Designing a minibinder against a Metallibacterium scheffleri DUF3240 protein

Our target is a DUF3240 domain-containing protein from Metallibacterium scheffleri. The site is largely helical, with small hydrophobic side chains lying among aspartates and arginines, and loops that offer backbone for hydrogen bonding.

Here is the target sequence: MNHDTDTLQLVLIAPRAVEDALLDALLTAQPALGGFSTLRIDGHAEDFRRASVRELVRGRIERTQFTLVLPTARVAQLLDALGTQFKGAGLHWWTTPVNDHGRLA

And here is the starting binder, 89 residues long: STYKLEAAATEENDGNFFFAAKFIDEDTGEINVLLISLVGGYATVMLVLNGEEASRYFKYDPEKDSAEAIIEKIIELIKELFKELEENN

Co-folded model of the target and the binder:
């Protein structure tokens, strides 16, 4: 069941080499994004040690997932800004609709 | 410890720069990794040493900061990461 205001879950996937930069950009974004979560979806040091140097420079190892819940218009604004700033960095994204959300007291 | 370079690669695209190197601790046989990126106005340095990982980053202005200044700071961060991940400091 949707409310009158469209809300999306945005998922961003970043290579490890881009993780710190993306995290800082999200933390300092204007207007502020509020809370978001991160999850390491690949990776242990062993994954880096097993990868070829070619795999490492092409961002194939150590993806980090960032998950945000934002109004649809804010997602569009954020993706446009990130697409400019991080062009070619290997970021992937998708959205899913959020039917309902809230804070439990 | 004495380290031997095993392999290195670079990648450049869309004004971004990536560097990776693998090197072996000749005393222990451990495979270590250095990863550097210049992307989005950030320089990031990651080191995997003896099974542990650490990173540092800094913002730079691609229009104002010289390549020499960026490289000098990257080298400084590499030294800091080695110190952090080695036990004898």
């Amino acid at each position: 069941m949707n409310h009158d205001t469209d809300t999306l879950q945005l998922v961003l996937i970043a290579p490890r080499a881009v993780e710190d930069a993306l995290l800082d950009a999200l933390l300092t974004a204007q207007p502020a994004l509020g809370g978001f979560s991160t999850l390491r979806i690949d990776g242990h040091a062993e994954d880096f040690r097993r990868a070829s140097v070619r795999e490492l420079v092409r961002g194939r190892i150590e993806r980090t997932q960032f998950t945000l819940v934002l109004p649809t218009a804010r997602v569009a604004q954020l993706l446009d800004a990130l697409g400019t700033q991080f062009k070619g960095a290997g970021l992937h994204w998708w959205t899913t609709p959020v039917n309902d959300h809230g804070r439990l007291a | 410890s004495t380290y031997k370079l095993e392999a290195a690669a670079t990648e450049e695209n869309d004004g971004n720069f990536f560097f990776a190197a693998k090197f072996i601790d000749e005393d222990t046989g451990e495979i270590n990794v250095l990863l550097i990126s210049l992307v989005g106005g950030y320089a990031t340095v990651m080191l995997v040493l003896n099974g542990e990982e650490a990173s540092r980053y800094f913002k730079y202005d691609p229009e104002k900061d010289s390549a020499e200044a960026i490289i000098e700071k990257i080298i400084e961060l590499i030294k800091e990461l080695f110190k952090e991940l080695e036990e004898n400091n």

Every structure and binding effect we discuss is computed, and none is measured.

The binder meets the target with five strands. The first two lie against target V53 and V57, the third crosses target A17, and the fourth and fifth face target R16, D20 and D24. Each step makes one or more substitutions in the parent sequence, meaning the best design so far.

We begin with F18→L + I31→V + G40→R + S55→A, and the predicted interaction with the target suffers badly. In the parent, binder F18 rests on target A17 and V57, the G40 backbone hydrogen-bonds to target Q85, and S55 bonds to target R16 and D20, while I31 only grazes target R49. The variant cannot be placed reliably, so we cannot tell which change does the damage. We keep the parent.

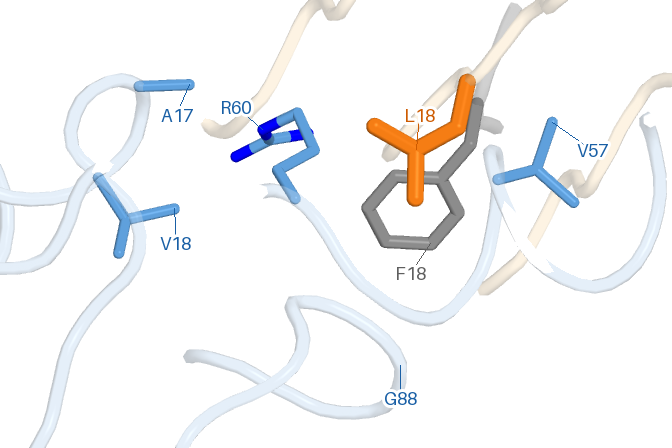
Binder F18→L near target A17 and V57, with the old side chain gray, the new one orange and target residues blue. Here and below, any dashes link polar atoms that lie close in one sampled model; the discussion ignores those that don't recur across predictions.

The A9→V variant is likely to bind about as well as the parent sequence. On the first strand, either side chain sits against target V53 and V57. There seems to be room for valine but little reward, even with a new salt bridge from binder E11 to target R54. Alanine stays.

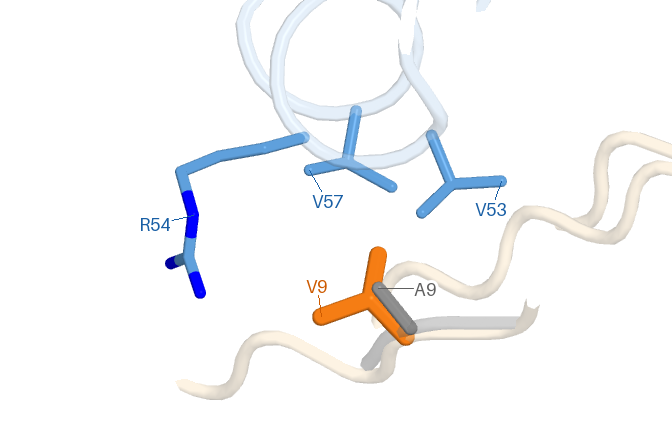
Binder A9→V with target V53, R54 and V57.

Next comes Y42→R, and predicted binding worsens. This fourth-strand tyrosine lies on target A21 and D24 and hydrogen-bonds to the aspartate. Arginine keeps both neighbours and makes a salt bridge to D24, which sounds attractive. But binder D14, F18 and V39 lose some packing, and the charge pair apparently cannot replace the fit of the ring. We keep tyrosine.

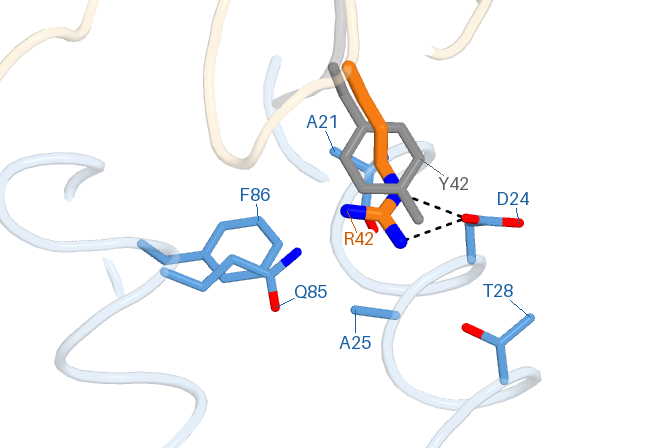
Binder Y42→R with target A21, D24, A25 and F86.

With E53→S, the modelled interaction is essentially unaffected. The fifth-strand glutamate forms salt bridges with target R16 and R40, whereas serine makes no lasting contact. Those bridges may be worth little, as often happens when water competes for the charges. The parent stands.

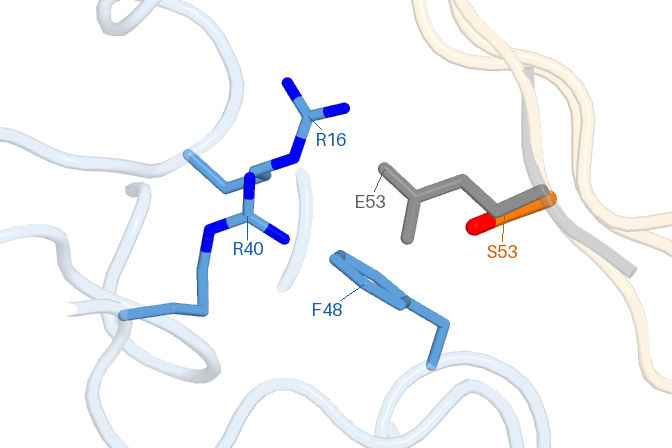
Binder E53→S with target R16, R40 and F48.

The T10→K variant is expected to bind much as its parent does. Both threonine and lysine merely brush target V57 from the first strand, so the added charge presumably has nothing to work on. We leave it behind.

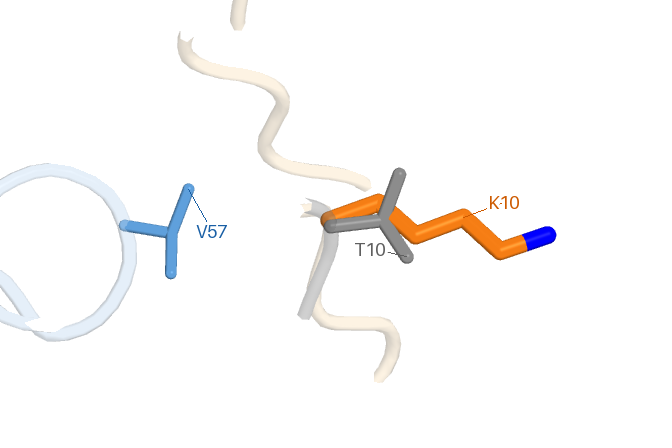
Binder T10→K with target V57.

Now take T44→V: predicted binding improves. On the fourth strand, both side chains lie against target D20, and the swap replaces a hydroxyl with a methyl. Valine may be easier to bury while still suiting a strand, though the unchanged contact does not explain the gain. Elsewhere, binder A9 picks up target R54, and binder F18 leaves target A17. This becomes the parent sequence.

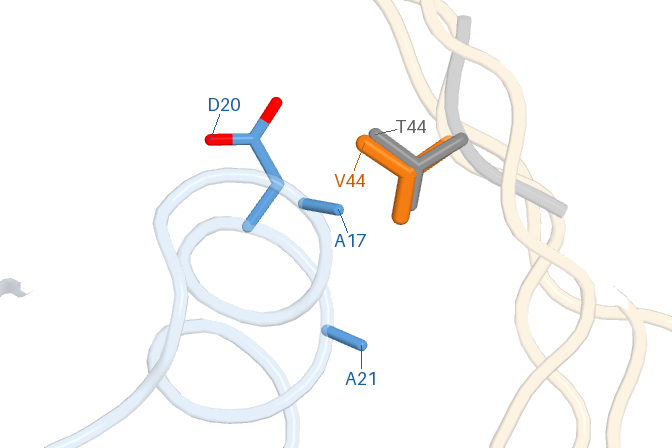
Binder T44→V with target A17, D20 and A21.

With F18→M + L35→I + Y42→M + E53→M, the computed interaction suffers severely. In the parent, binder F18 covers target V57, L35 covers target A17 and L56, and E53 pairs with target arginines. Binder Y42 now also touches target F86 and hydrogen-bonds to the backbone of target A25. Methionine has neither its ring nor its hydroxyl, a plausible cost, but no dependable complex emerges and we cannot divide the blame. None is kept.

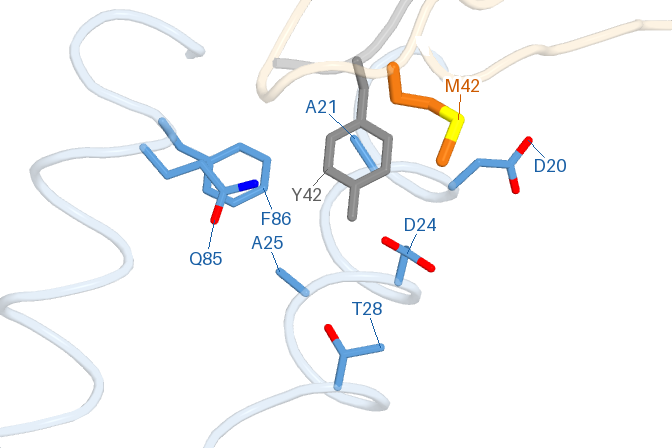
Binder Y42→M with target A21, D24, A25 and F86.

The K22→Q variant is predicted to bind less avidly than the parent. From the second strand, lysine donates hydrogen bonds to the backbone of target R49 and A51. The shorter, neutral glutamine retains the A51 bond and contact with target V53 but lets go of R49. Binder F18, V33 and L35 lose packing too, suggesting that lysine helps seat the sheet in this arrangement. It stays.

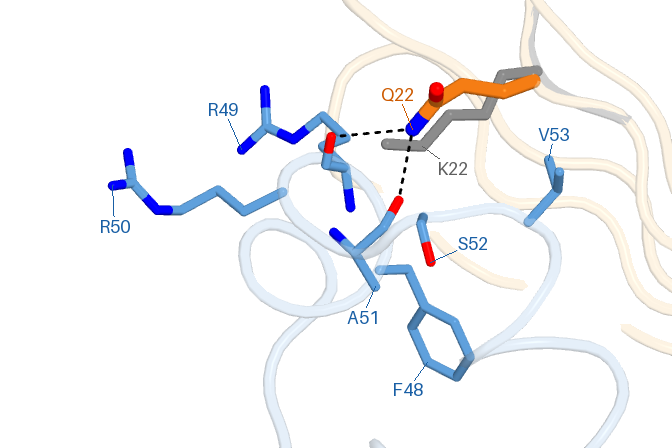
Binder K22→Q with target R49, A51 and V53.

For E11→S + N16→E + K22→L + Y57→T, predicted binding worsens sharply. All four original side chains make polar contacts: E11 with target R58, N16 with the backbone of target K87, K22 with the backbone we just saw, and Y57 with target D24. Disturbing them together may be why no convincing bound position is found. We return to the parent.

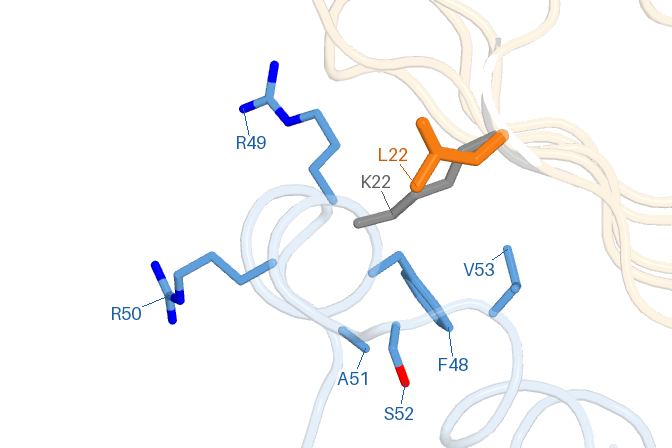
Binder K22→L, laid onto the earlier design's pose, with target R49, A51 and V53.

The modelled interaction is about the same after R56→K. This fifth-strand position keeps its positive charge and hardly reaches target D20 either way, so there is little for the target to notice. Arginine remains.

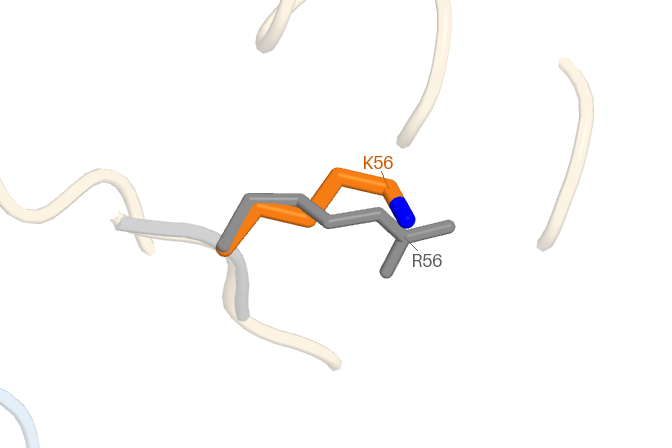
Binder R56→K, with no target residue near enough to draw.

The V33→H variant is expected to bind more avidly than the parent sequence. Valine, on the third strand, sits against target F48 and R49. Histidine sits against target R58 instead, and the binder shifts. Binder F18 gains target R54 and binder A20 gains target V57, while the first strand gives up some packing. The benefit may come from this new seating as much as from the polar ring itself. We carry H33 forward.

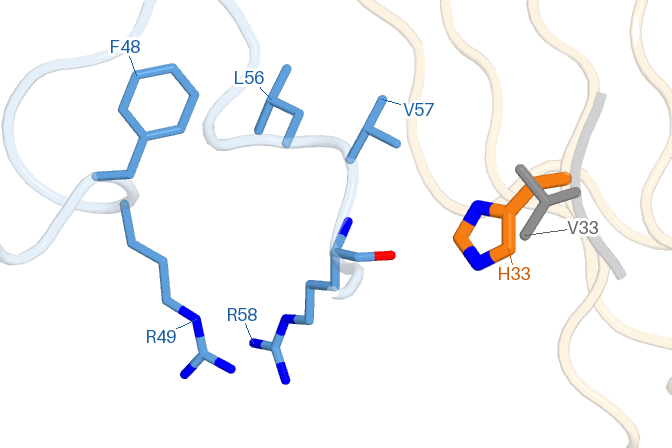
Binder V33→H with target F48, R49, V57 and R58.

Our next step is A20→M + L35→S + V48→W + Y57→W, and predicted binding improves. Where binder A20 reaches only target V57, methionine spans R54, V57 and R58. Binder V48 has no stable contact, but tryptophan reaches target R58. Arginine offers a hydrocarbon stem and a flat charged head, both good surfaces for large side chains.

Meanwhile, binder L35 is already out of contact, and serine only skims target A17. Binder W57 still covers target D20 and D24, without tyrosine's hydrogen bond. The added packing is a plausible source of the gain, but no substitution is tested alone. All four enter the parent sequence.

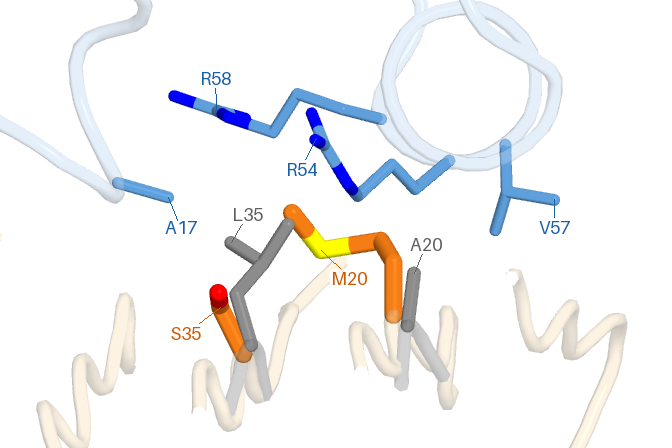
Binder A20→M + L35→S with target A17, R54, V57 and R58.

With Y42→K, the predicted interaction suffers greatly. Tyrosine fits against target A21, D24 and F86 and bonds to D24 and the A25 backbone, while the lysine variant has no trustworthy placement. As with arginine, a flexible positive chain seems a poor replacement for the ring and its hydroxyl, even beside an aspartate. Tyrosine stays.

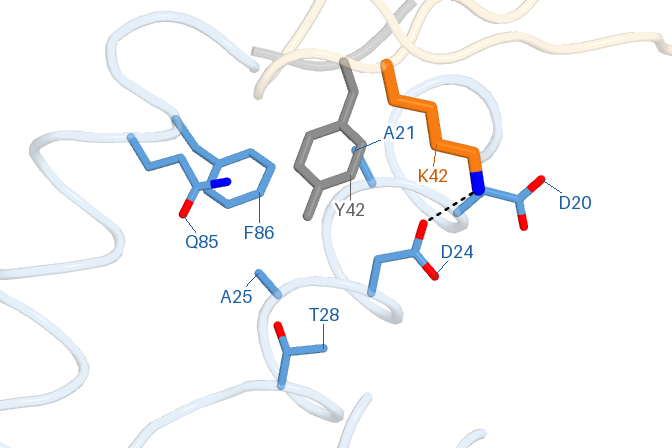
Binder Y42→K with target A21, D24, A25 and F86.

The K22→M + H33→Q + Y42→P + E53→R variant is likely to bind far less avidly than the parent. Binder K22 is by now marginal to the interface, but H33 hydrogen-bonds to target R58 and the backbone of V57 and R58. Proline removes the tyrosine ring and tends to disrupt strands, and the new arginine could repel target R16 and R40. Without a reliable complex, these remain guesses. We discard the set.

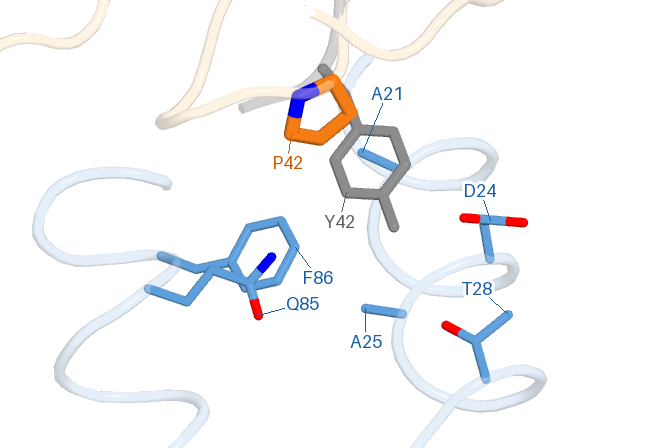
Binder Y42→P, laid onto the earlier design's pose, with target A21, D24 and F86.

Turning to A21→M on the binder's second strand, computed binding holds. The longer side chain makes only the same glancing contact with target V57, so its bulk probably goes unused. We do not adopt it.

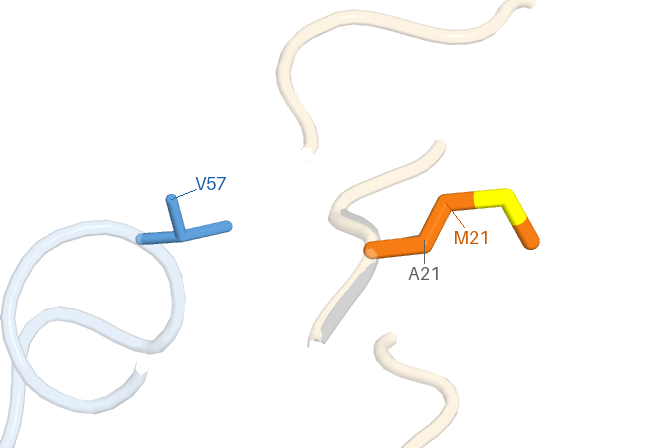
Binder A21→M with target V57.

With A8→L + N13→Q + D14→H + M20→W, the modelled interaction suffers. Binder position 8 has little contact to lose, but Q13 leaves target G88, and H14 lacks aspartate's salt bridge to target K87. Tryptophan loses methionine's hold on target R54, V57 and R58, and binder H33 loses its bonds to the target backbone. A rigid ring may not fit where a flexible chain does, though this step cannot isolate that. The parent stands.

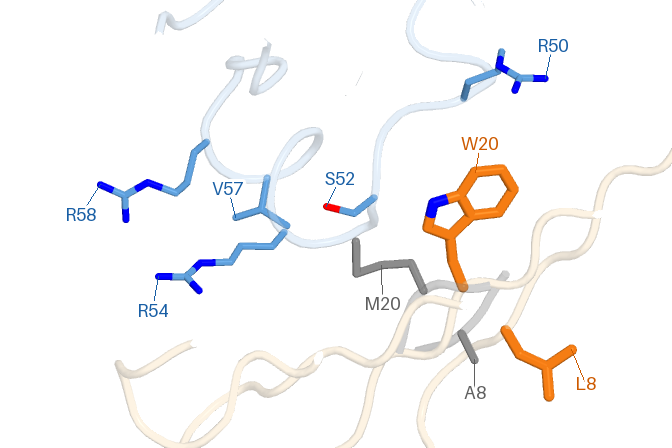
Binder M20→W + A8→L with target R54, V57 and R58.

The F18→Q variant is predicted to bind less avidly than the parent. Phenylalanine, on the second strand, leans on target R54, whereas glutamine scarcely meets S52 and R54. Binder A7, N13 and H33 also lose contacts, so the ring may steady the wider interface. We keep it.

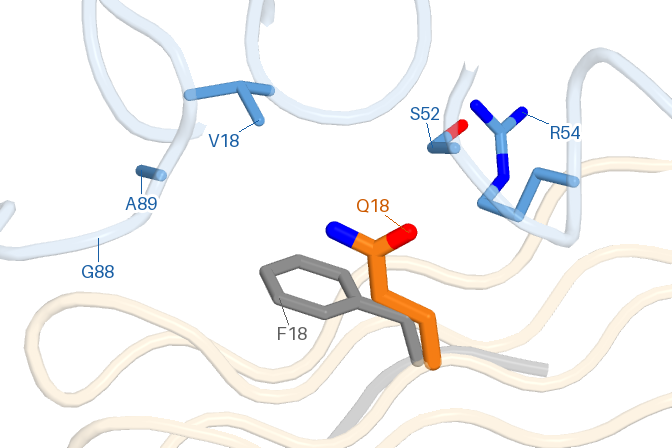
Binder F18→Q with target S52, R54 and G88.

Now consider D14→S: predicted binding holds. This loop aspartate touches target K87 and G88 and forms a salt bridge with the lysine. Serine keeps only the packing against K87, while binder N13 gains a hydrogen bond to the backbone of target G88. Perhaps that compensates, or perhaps the bridge matters little. The parent is unchanged.

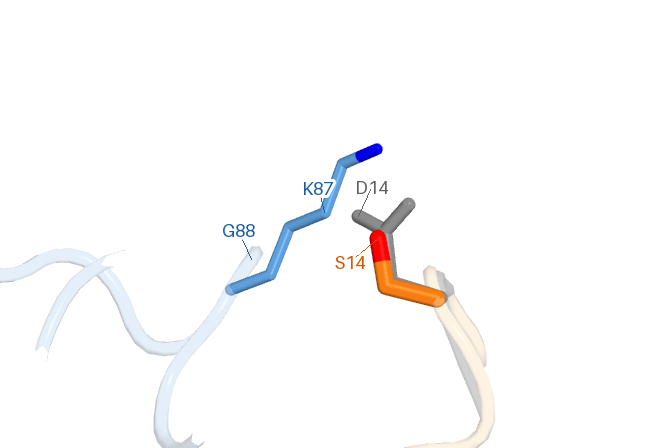
Binder D14→S with target K87 and G88.

The best design therefore carries A20→M + V33→H + L35→S + T44→V + V48→W + Y57→W. It is predicted to bind far better than the starting binder, and its interface is modelled with confidence.

Here is its sequence: STYKLEAAATEENDGNFFFMAKFIDEDTGEINHLSISLVGGYAVVMLWLNGEEASRWFKYDPEKDSAEAIIEKIIELIKELFKELEENN

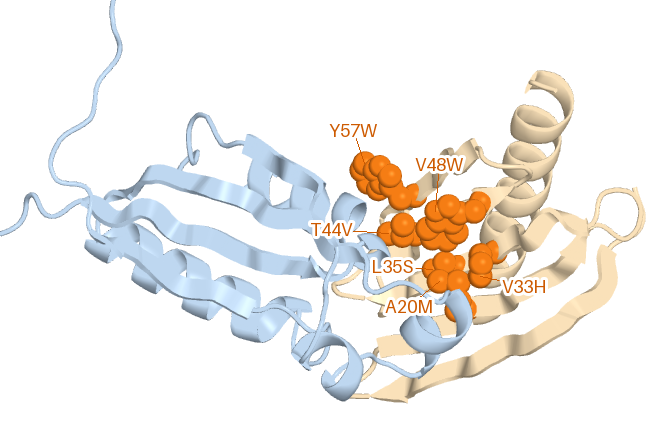
The final complex, with the target pale blue, the binder pale orange and side chains that differ from the start as orange spheres.

So what does this target want? Along its helix bearing D20 and D24, the predictions favor tyrosine at binder position 42, supplying both packing and hydrogen bonds, and valine over threonine at 44. Around target R54, V57 and R58, they favor phenylalanine at binder position 18 and a hydrogen-bonding histidine at 33. They also favor, as a group, flexible methionine at 20, serine at 35 and tryptophans at 48 and 57.

The salt bridges from binder positions 14 and 53 each appear dispensable, and the substitutions tried at 9, 10, 21 and 56 make little difference. The predictions argue against a positive chain at 42, glutamine at 18, glutamine at 22 in the original seating and, less certainly, tryptophan at 20. On the whole, they favor side chains that fit closely against this target's surface over ones that simply match its charges.